Researcher: The target is a Zn-dependent hydrolase of the beta-lactamase fold-like family from the Microgenomates group, possibly a single domain of it: MEISQYGKDSILIRGKKETVWFNPRKGDIDTTVGGARVIIFENAESNFLGLDSKSGVVIWGPGEYEVAGIEIWGTRIGEAGVMYVLQFEGTKVGWLSTLDMEITDKKKEKLSECDLLIVPGLGEIKDVWEKTKGLGESYLLITGLSVENQKKLLDLADREDLTPMEKLIISSENLPEITEVVLLTAK

The starting minibinder has 64 residues: GWELLDNPYDAYYDPATDRFVLFSDGLRVGVRPASEATDDEVAIPVVLPDGEVVTLHLRPVPER

The two are predicted to dock like this:
Amino acid sequence: MEISQYGKDSILIRGKKETVWFNPRKGDIDTTVGGARVIIFENAESNFLGLDSKSGVVIWGPGEYEVAGIEIWGTRIGEAGVMYVLQFEGTKVGWLSTLDMEITDKKKEKLSECDLLIVPGLGEIKDVWEKTKGLGESYLLITGLSVENQKKLLDLADREDLTPMEKLIISSENLPEITEVVLLTAK
Amino acid sequence: GWELLDNPYDAYYDPATDRFVLFSDGLRVGVRPASEATDDEVAIPVVLPDGEVVTLHLRPVPER
């Protein structure tokens, strides 16, 4: 399974059979081959596709969805946020639109053992790191990092050696036992 | 469980998965309310591959 980043917070997840896209940018859909089976936005206001979808299924809110073997559990978090848990081709991906709330034990249980956890890097990066590093994920991708916050994050994680990679390859044979921070080159 | 308030999209209930199912361009799309949904009515919008916007309107079935 291949994970790549477009801009600050658009994440493409490409499996063997199907592709899922979180928060695509309009220009990227028009130039990217085939589109995605599922396109996920955090809310209705983020959905620039409107009624003119040229790809697969589009969702933007709480609910449970299943399409083409892709299972998506979505629930409200905080005042206006959403949390998604995606199960797809043997990989579990968690995605949070916000961290401006406590994550309940029930939601932590749903996020547990995610192969990849995707969270926004807004506010104090130290608080983001402390809240997310112990949720049971193998890989942690923090989106929307400024250059300064990226440097702080790598210091906190004791990984100042890391440089951004073109894409993350997730395989059950290569999952880290201790949470690994991921930096992706934004396209 | 949940029930549809109307069914203009010809969704059917699949008891094996506890989901309401839509078909579009040969694709099966299963939908249900979030597990913590309240007793209120819920609306779940989905854009299907053919560009049709479907909004399922559901309400909880009272427990005995």

Where do they meet?

Modeller: Binder strand 4 pairs with the backbone of target Glu64 and Glu66, and strand 5 with target Val58. Nonpolar side chains cover the target's Val57, Trp60, Tyr65 and Val67, while a binder loop reaches target Thr75. Nothing here is measured: structures are predicted, and each outcome is judged from the computed interface.

Researcher: The first step is R19M/E36D. Binder Arg19 lies against target Glu66, and Glu36 hydrogen-bonds to target Thr75. What happens?

Modeller: The pair is expected to enhance affinity and becomes the best design so far. Met19 spans target Glu64, Tyr65 and Glu66, while Asp36 keeps the bond and adds target Trp73. Either closer fit could be responsible.

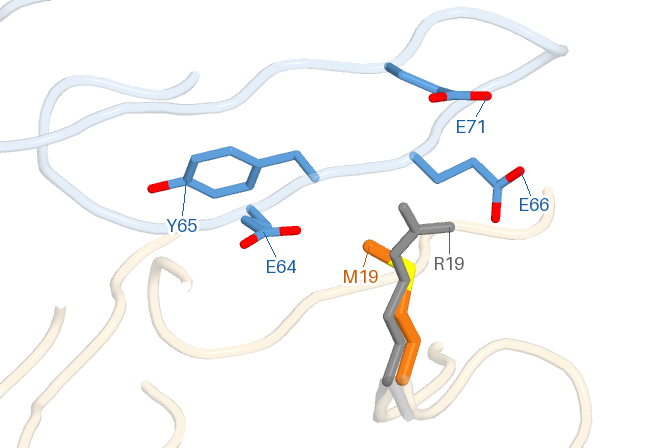
R19M beside target Glu64, Tyr65 and Glu66, with the old side chain gray, the new orange and target residues blue. Throughout, dashed lines are the polar contacts of just the one model drawn; a bond that most other predictions lack is treated as absent in the text.

Researcher: What about A34L/P49W? These loop residues touch target Gly63 and Val57, respectively.

Modeller: It ranks far worse. Leu34 reaches target Trp73 through Thr75, and Trp49 shifts to target Ser53 and Lys54. Binder Ser35 and Asp36 lose their hydrogen bonds, suggesting that the added bulk displaces their loop.

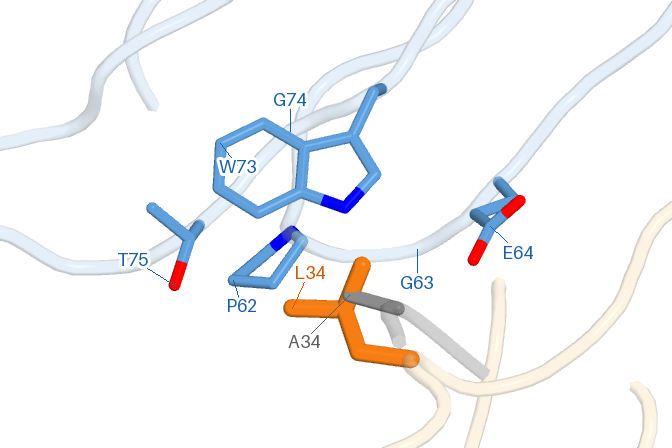
A34L near target Gly63, Trp73 and Thr75.

Researcher: A34V/D36G changes the same alanine, plus the aspartate on target Trp73 and Thr75.

Modeller: This is expected to reduce affinity. Val34 gains target Trp73, but Gly36 makes no lasting contact and binder Ser35 loses its hydrogen bonds. The aspartate may help anchor the loop.

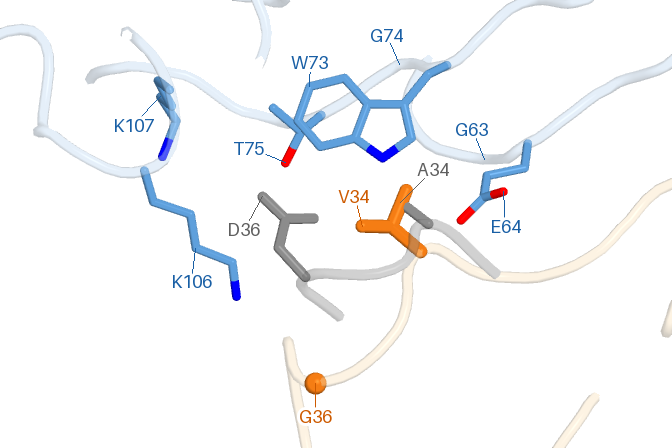
A34V/D36G near target Gly63, Trp73 and Thr75.

Researcher: And L27F/G30A? Leu27 rests on target Arg37 and Val67, and Gly30 pairs with target Glu66.

Modeller: The ranking is about level. Both new residues keep those contacts, so there seems to be room for them but little to gain.

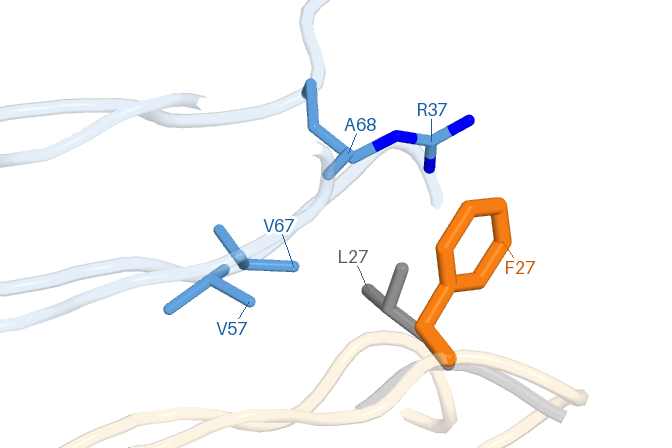
L27F beside target Arg37 and Val67.

Researcher: D36W/P49H puts aromatic rings where the binder meets target Trp73, Thr75 and Val57. How does it fare?

Modeller: It ranks far worse. Trp36 reaches target Lys106 and Lys107 but lacks the Thr75 hydrogen bond. His49 only grazes the target, and binder Val29 leaves target Val57. Broader contact apparently cannot replace the original fit.

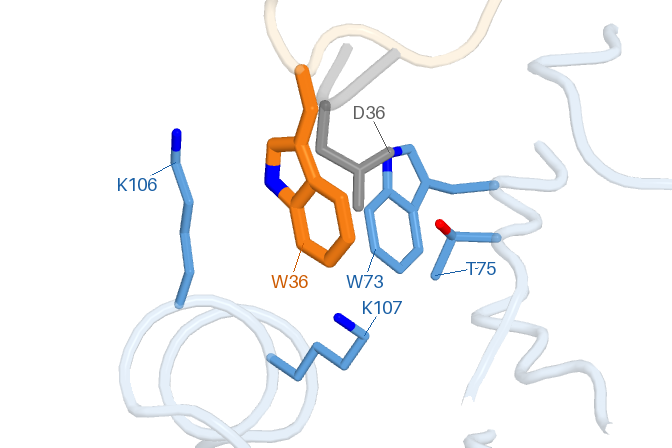
D36W among target Trp73, Thr75, Lys106 and Lys107.

Researcher: In S35T/L48Y, the serine hydrogen-bonds to target Glu64 and Trp73, while the leucine just brushes target Gly56.

Modeller: The variant ranks worse. Thr35 keeps only the Trp73 bond, and Tyr48 gains nothing. Binder Leu27 and Val29 lose packing, perhaps because the binder shifts.

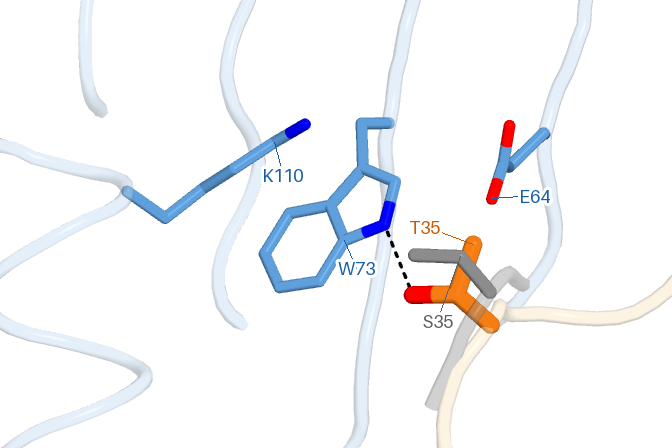
S35T near target Glu64 and Trp73.

Researcher: R32K comes alone. Arg32 holds target Glu64 through backbone pairing, packing and a salt bridge.

Modeller: Predicted affinity is essentially unchanged. Lys32 preserves all of this, suggesting that either long, positive side chain suits the glutamate.

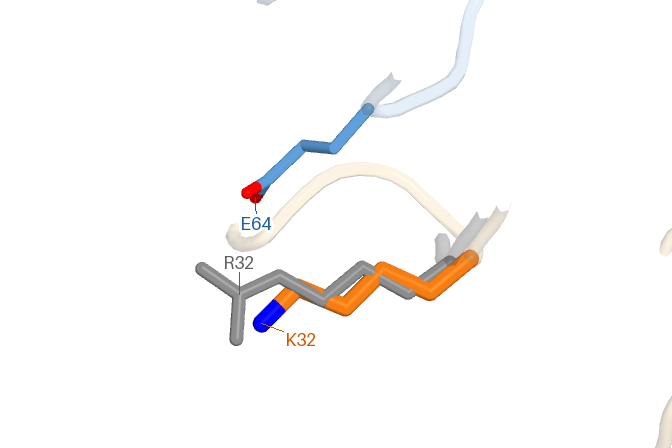
R32K opposite target Glu64.

Researcher: What of L27W/V29F? Leu27 covers target Arg37 and Val67, and Val29 covers target Val57 and Val67.

Modeller: These edits are expected to reduce affinity. Trp27 trades target Val67 for Ala68, while Phe29 keeps the valine's partners. Two large rings may fit this patch less neatly.

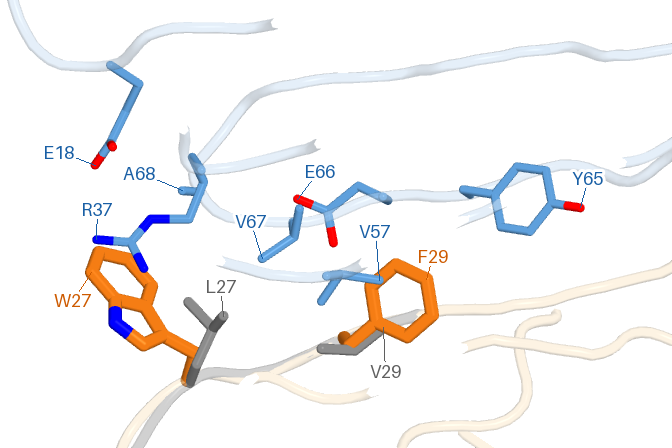
L27W/V29F over target Arg37, Val57, Val67 and Ala68.

Researcher: A34L/D36A returns to the loop facing target Gly63, Trp73 and Thr75.

Modeller: It ranks worse than the best design so far. Leu34 packs more widely, but Ala36 has no stable partner and binder Ser35 again loses its hydrogen bonds. The lost polar contacts probably outweigh the packing.

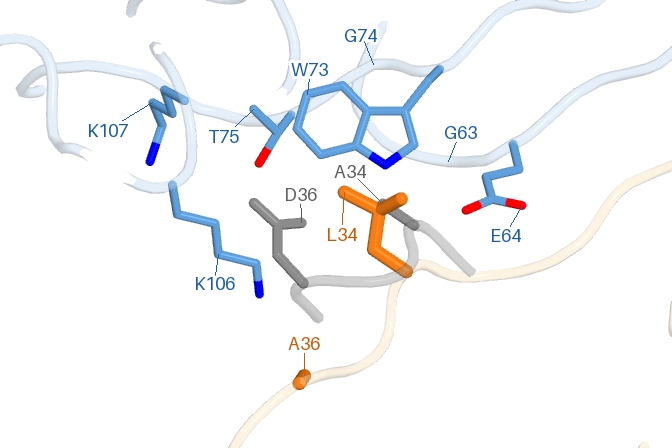
A34L/D36A beside target Gly63, Glu64, Trp73 and Thr75.

Researcher: And M19L/P49L? Met19 lies along target Glu64 through Glu66, and Pro49 on target Val57.

Modeller: There is little change in rank. Leu19 retains only target Glu66, and binder Leu49 moves to target Gly56. Binder Ser35 gains a hydrogen bond to target Glu64, possibly compensating.

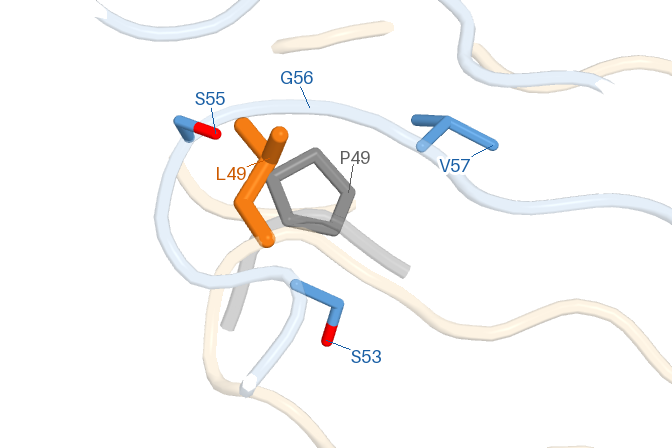
P49L near target Gly56 and Val57.

Researcher: R32Y/D36S alters the partners of target Glu64 and Thr75. What follows?

Modeller: It is expected to reduce affinity greatly. The binder cannot be placed reliably, so new contacts are unknown. Removing the charge opposite target Glu64 is a plausible cause.

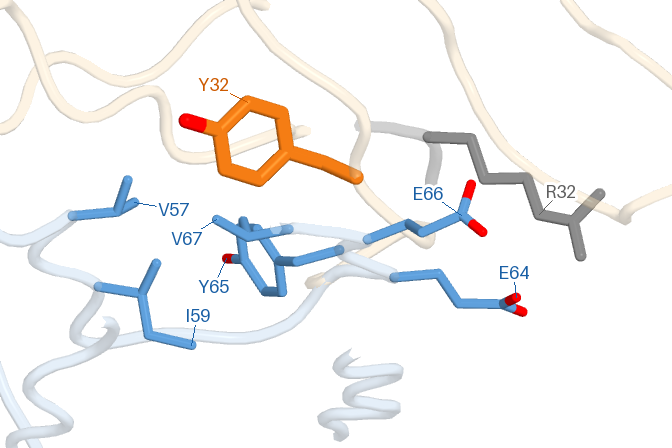
R32Y laid onto the earlier design's pose, near target Glu64, Tyr65 and Glu66.

Researcher: L27P/R32P edits strand 4 where it meets target Arg37, Val67 and Glu64.

Modeller: That ranks far worse, with no dependable binding geometry. Proline lacks the backbone hydrogen used in strand pairing and may distort the strand.

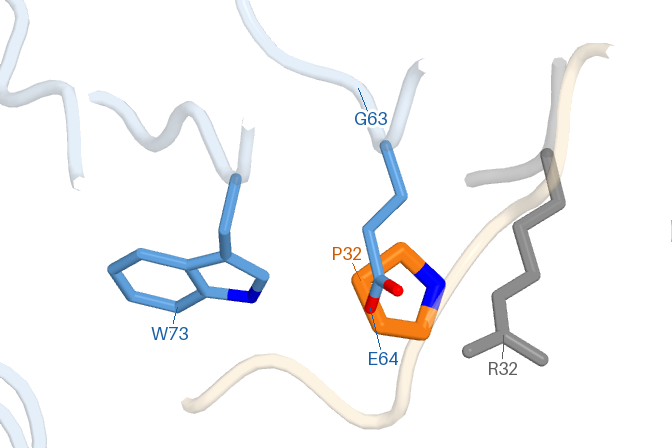
R32P laid onto the earlier design's pose, near target Gly63, Glu64 and Trp73.

Researcher: How about L27V/R32E, at those same contacts?

Modeller: This also ranks far worse, and its placement is uncertain. Glu32 would probably repel target Glu64, though the valine's share cannot be separated.

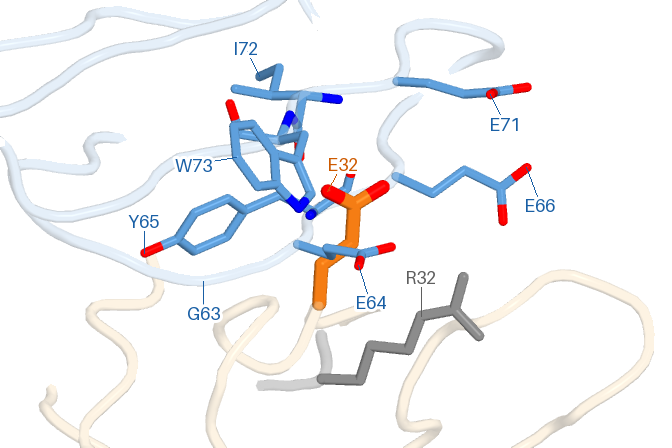
R32E laid onto the earlier design's pose, near target Glu64, Glu66 and Glu71.

Researcher: V47R changes a strand 5 residue that pairs with target Val58 and contacts both it and Trp60.

Modeller: This edit is expected to enhance affinity, and joins R19M/E36D in the best design so far. Arg47 keeps those contacts and hydrogen-bonds to the backbone of target Leu49, Gly50 and Ser53. Its nonpolar stem likely stands in for valine while its tip reaches the loop's carbonyls.

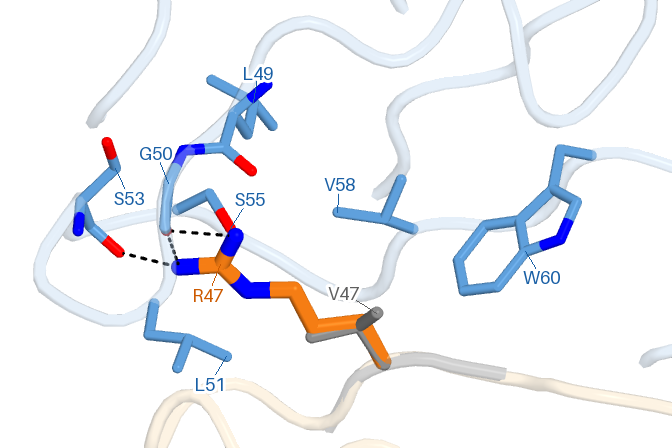
V47R among target Leu49, Gly50, Ser53, Val58 and Trp60.

Researcher: On that background, what does R32N/D36Y do to the contacts with target Glu64, Trp73 and Thr75?

Modeller: The design ranks far worse. Asn32 still touches target Glu64 but loses the salt bridge and backbone pairing, while Tyr36 turns to target Pro62. Neighbouring contacts also disappear, suggesting that strand and loop slip together.

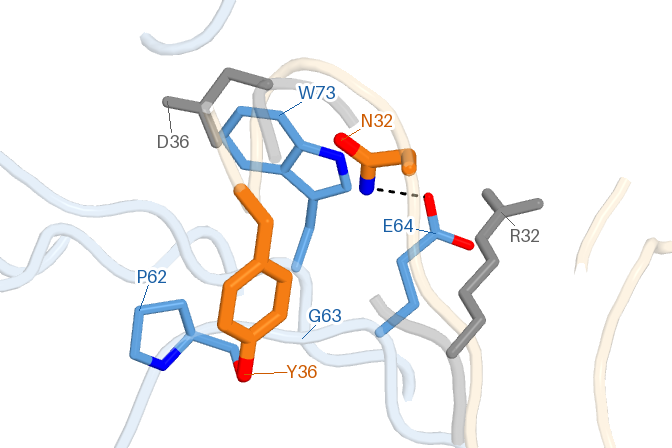
R32N/D36Y near target Pro62, Glu64 and Trp73, with the old binder laid onto the new pose.

Researcher: And A34S/V46I? Ala34 now touches target Gly63 and Trp73, while Val46 skims target Val57 through Trp60.

Modeller: Expected affinity stays about the same. Ser34 bonds to the backbone of target Gly63 and Gly74, and Ile46 sits against target Val57, Ile59 and Tyr65. The contacts do not explain why no gain follows.

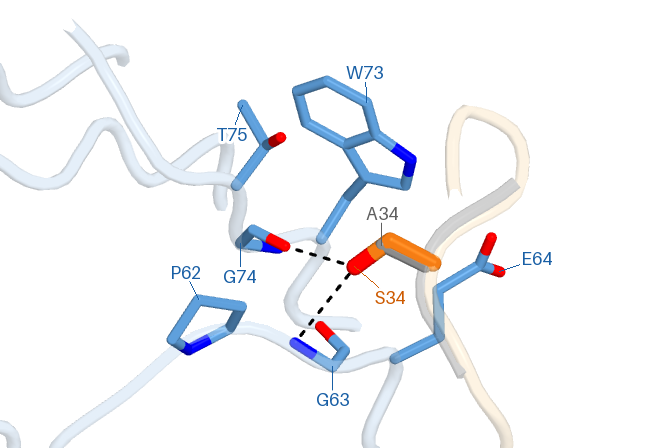
A34S beside target Gly63, Trp73 and Gly74.

Researcher: M19Q/L48E replaces the methionine along target Glu64 through Glu66 and the leucine near target Gly56.

Modeller: A large reduction in affinity is expected. Gln19 swaps packing for a hydrogen bond to target Glu66, Glu48 remains peripheral, and binder Ala34 and Asp36 leave target Trp73. Lost nonpolar contact or added negative charge could be the cause.

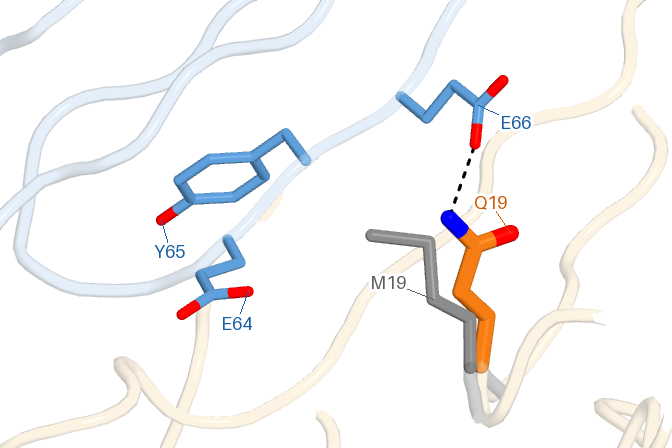
M19Q beside target Glu64, Tyr65 and Glu66.

Researcher: What about A34Q/P60R? Ala34 meets target Gly63 and Trp73, and binder Pro60 has no consistent target contact.

Modeller: It ranks better, and both edits are kept. Gln34 lies against target Pro62, Gly63, Trp73, Gly74 and Thr75, and hydrogen-bonds to the Gly63 backbone. Arg60 still lacks a regular partner, so glutamine's mix of packing and bonding is the likelier reason, although no variant isolates it.

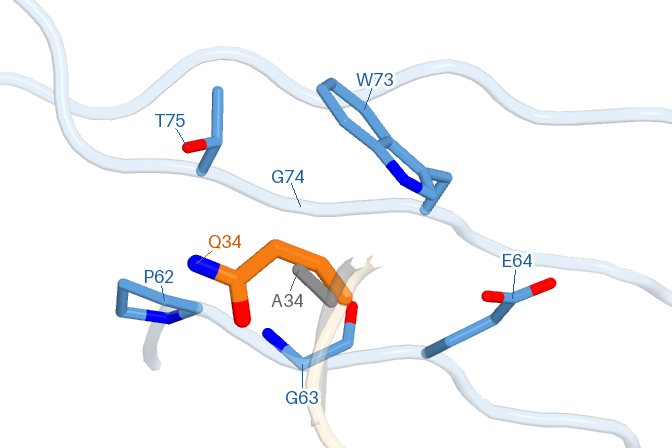
A34Q among target Pro62, Gly63, Trp73, Gly74 and Thr75.

Researcher: Which design ranks highest overall?

Modeller: The one carrying R19M/A34Q/E36D/V47R/P60R, which ranks far better than the start and has a confidently predicted interface: GWELLDNPYDAYYDPATDMFVLFSDGLRVGVRPQSDATDDEVAIPVRLPDGEVVTLHLRRVPER

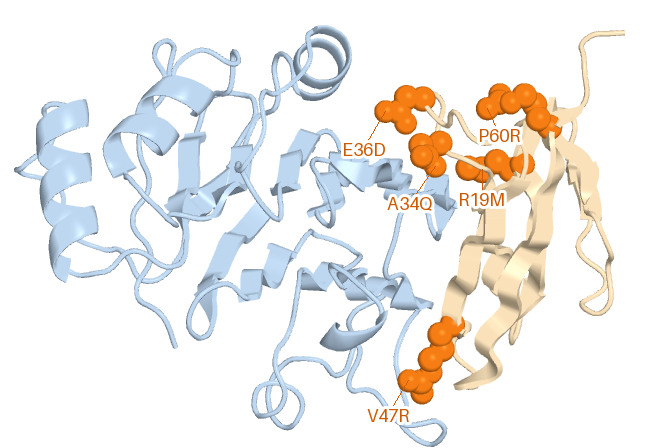
The final complex, with the target pale blue, the binder pale orange and side chains that differ from the start as orange spheres.

Researcher: What does this target want from a binder?

Modeller: The predictions favor backbone pairing from binder positions 30, 32 and 47 to target Glu66, Glu64 and Val58. Position 32 suits arginine or lysine: every other replacement ranks far worse, though always alongside a second edit. Arginine at 47, reaching the target's loop backbone, is the only gain traced to a single edit.

They also favor methionine or leucine at binder position 19, and moderate nonpolar side chains at 27 and 29, with phenylalanine tolerated at 27. In the binder loop, the preferred set is Gln34, Ser35 and Asp36, with the aspartate bonding to target Thr75 and forming a salt bridge with target Lys107.

Judging from paired edits, they disfavor prolines in strand 4, large rings at both 27 and 29, aromatics at 49, glutamine at 19 with glutamate at 48, and trading the loop's hydrogen bonds for bulk.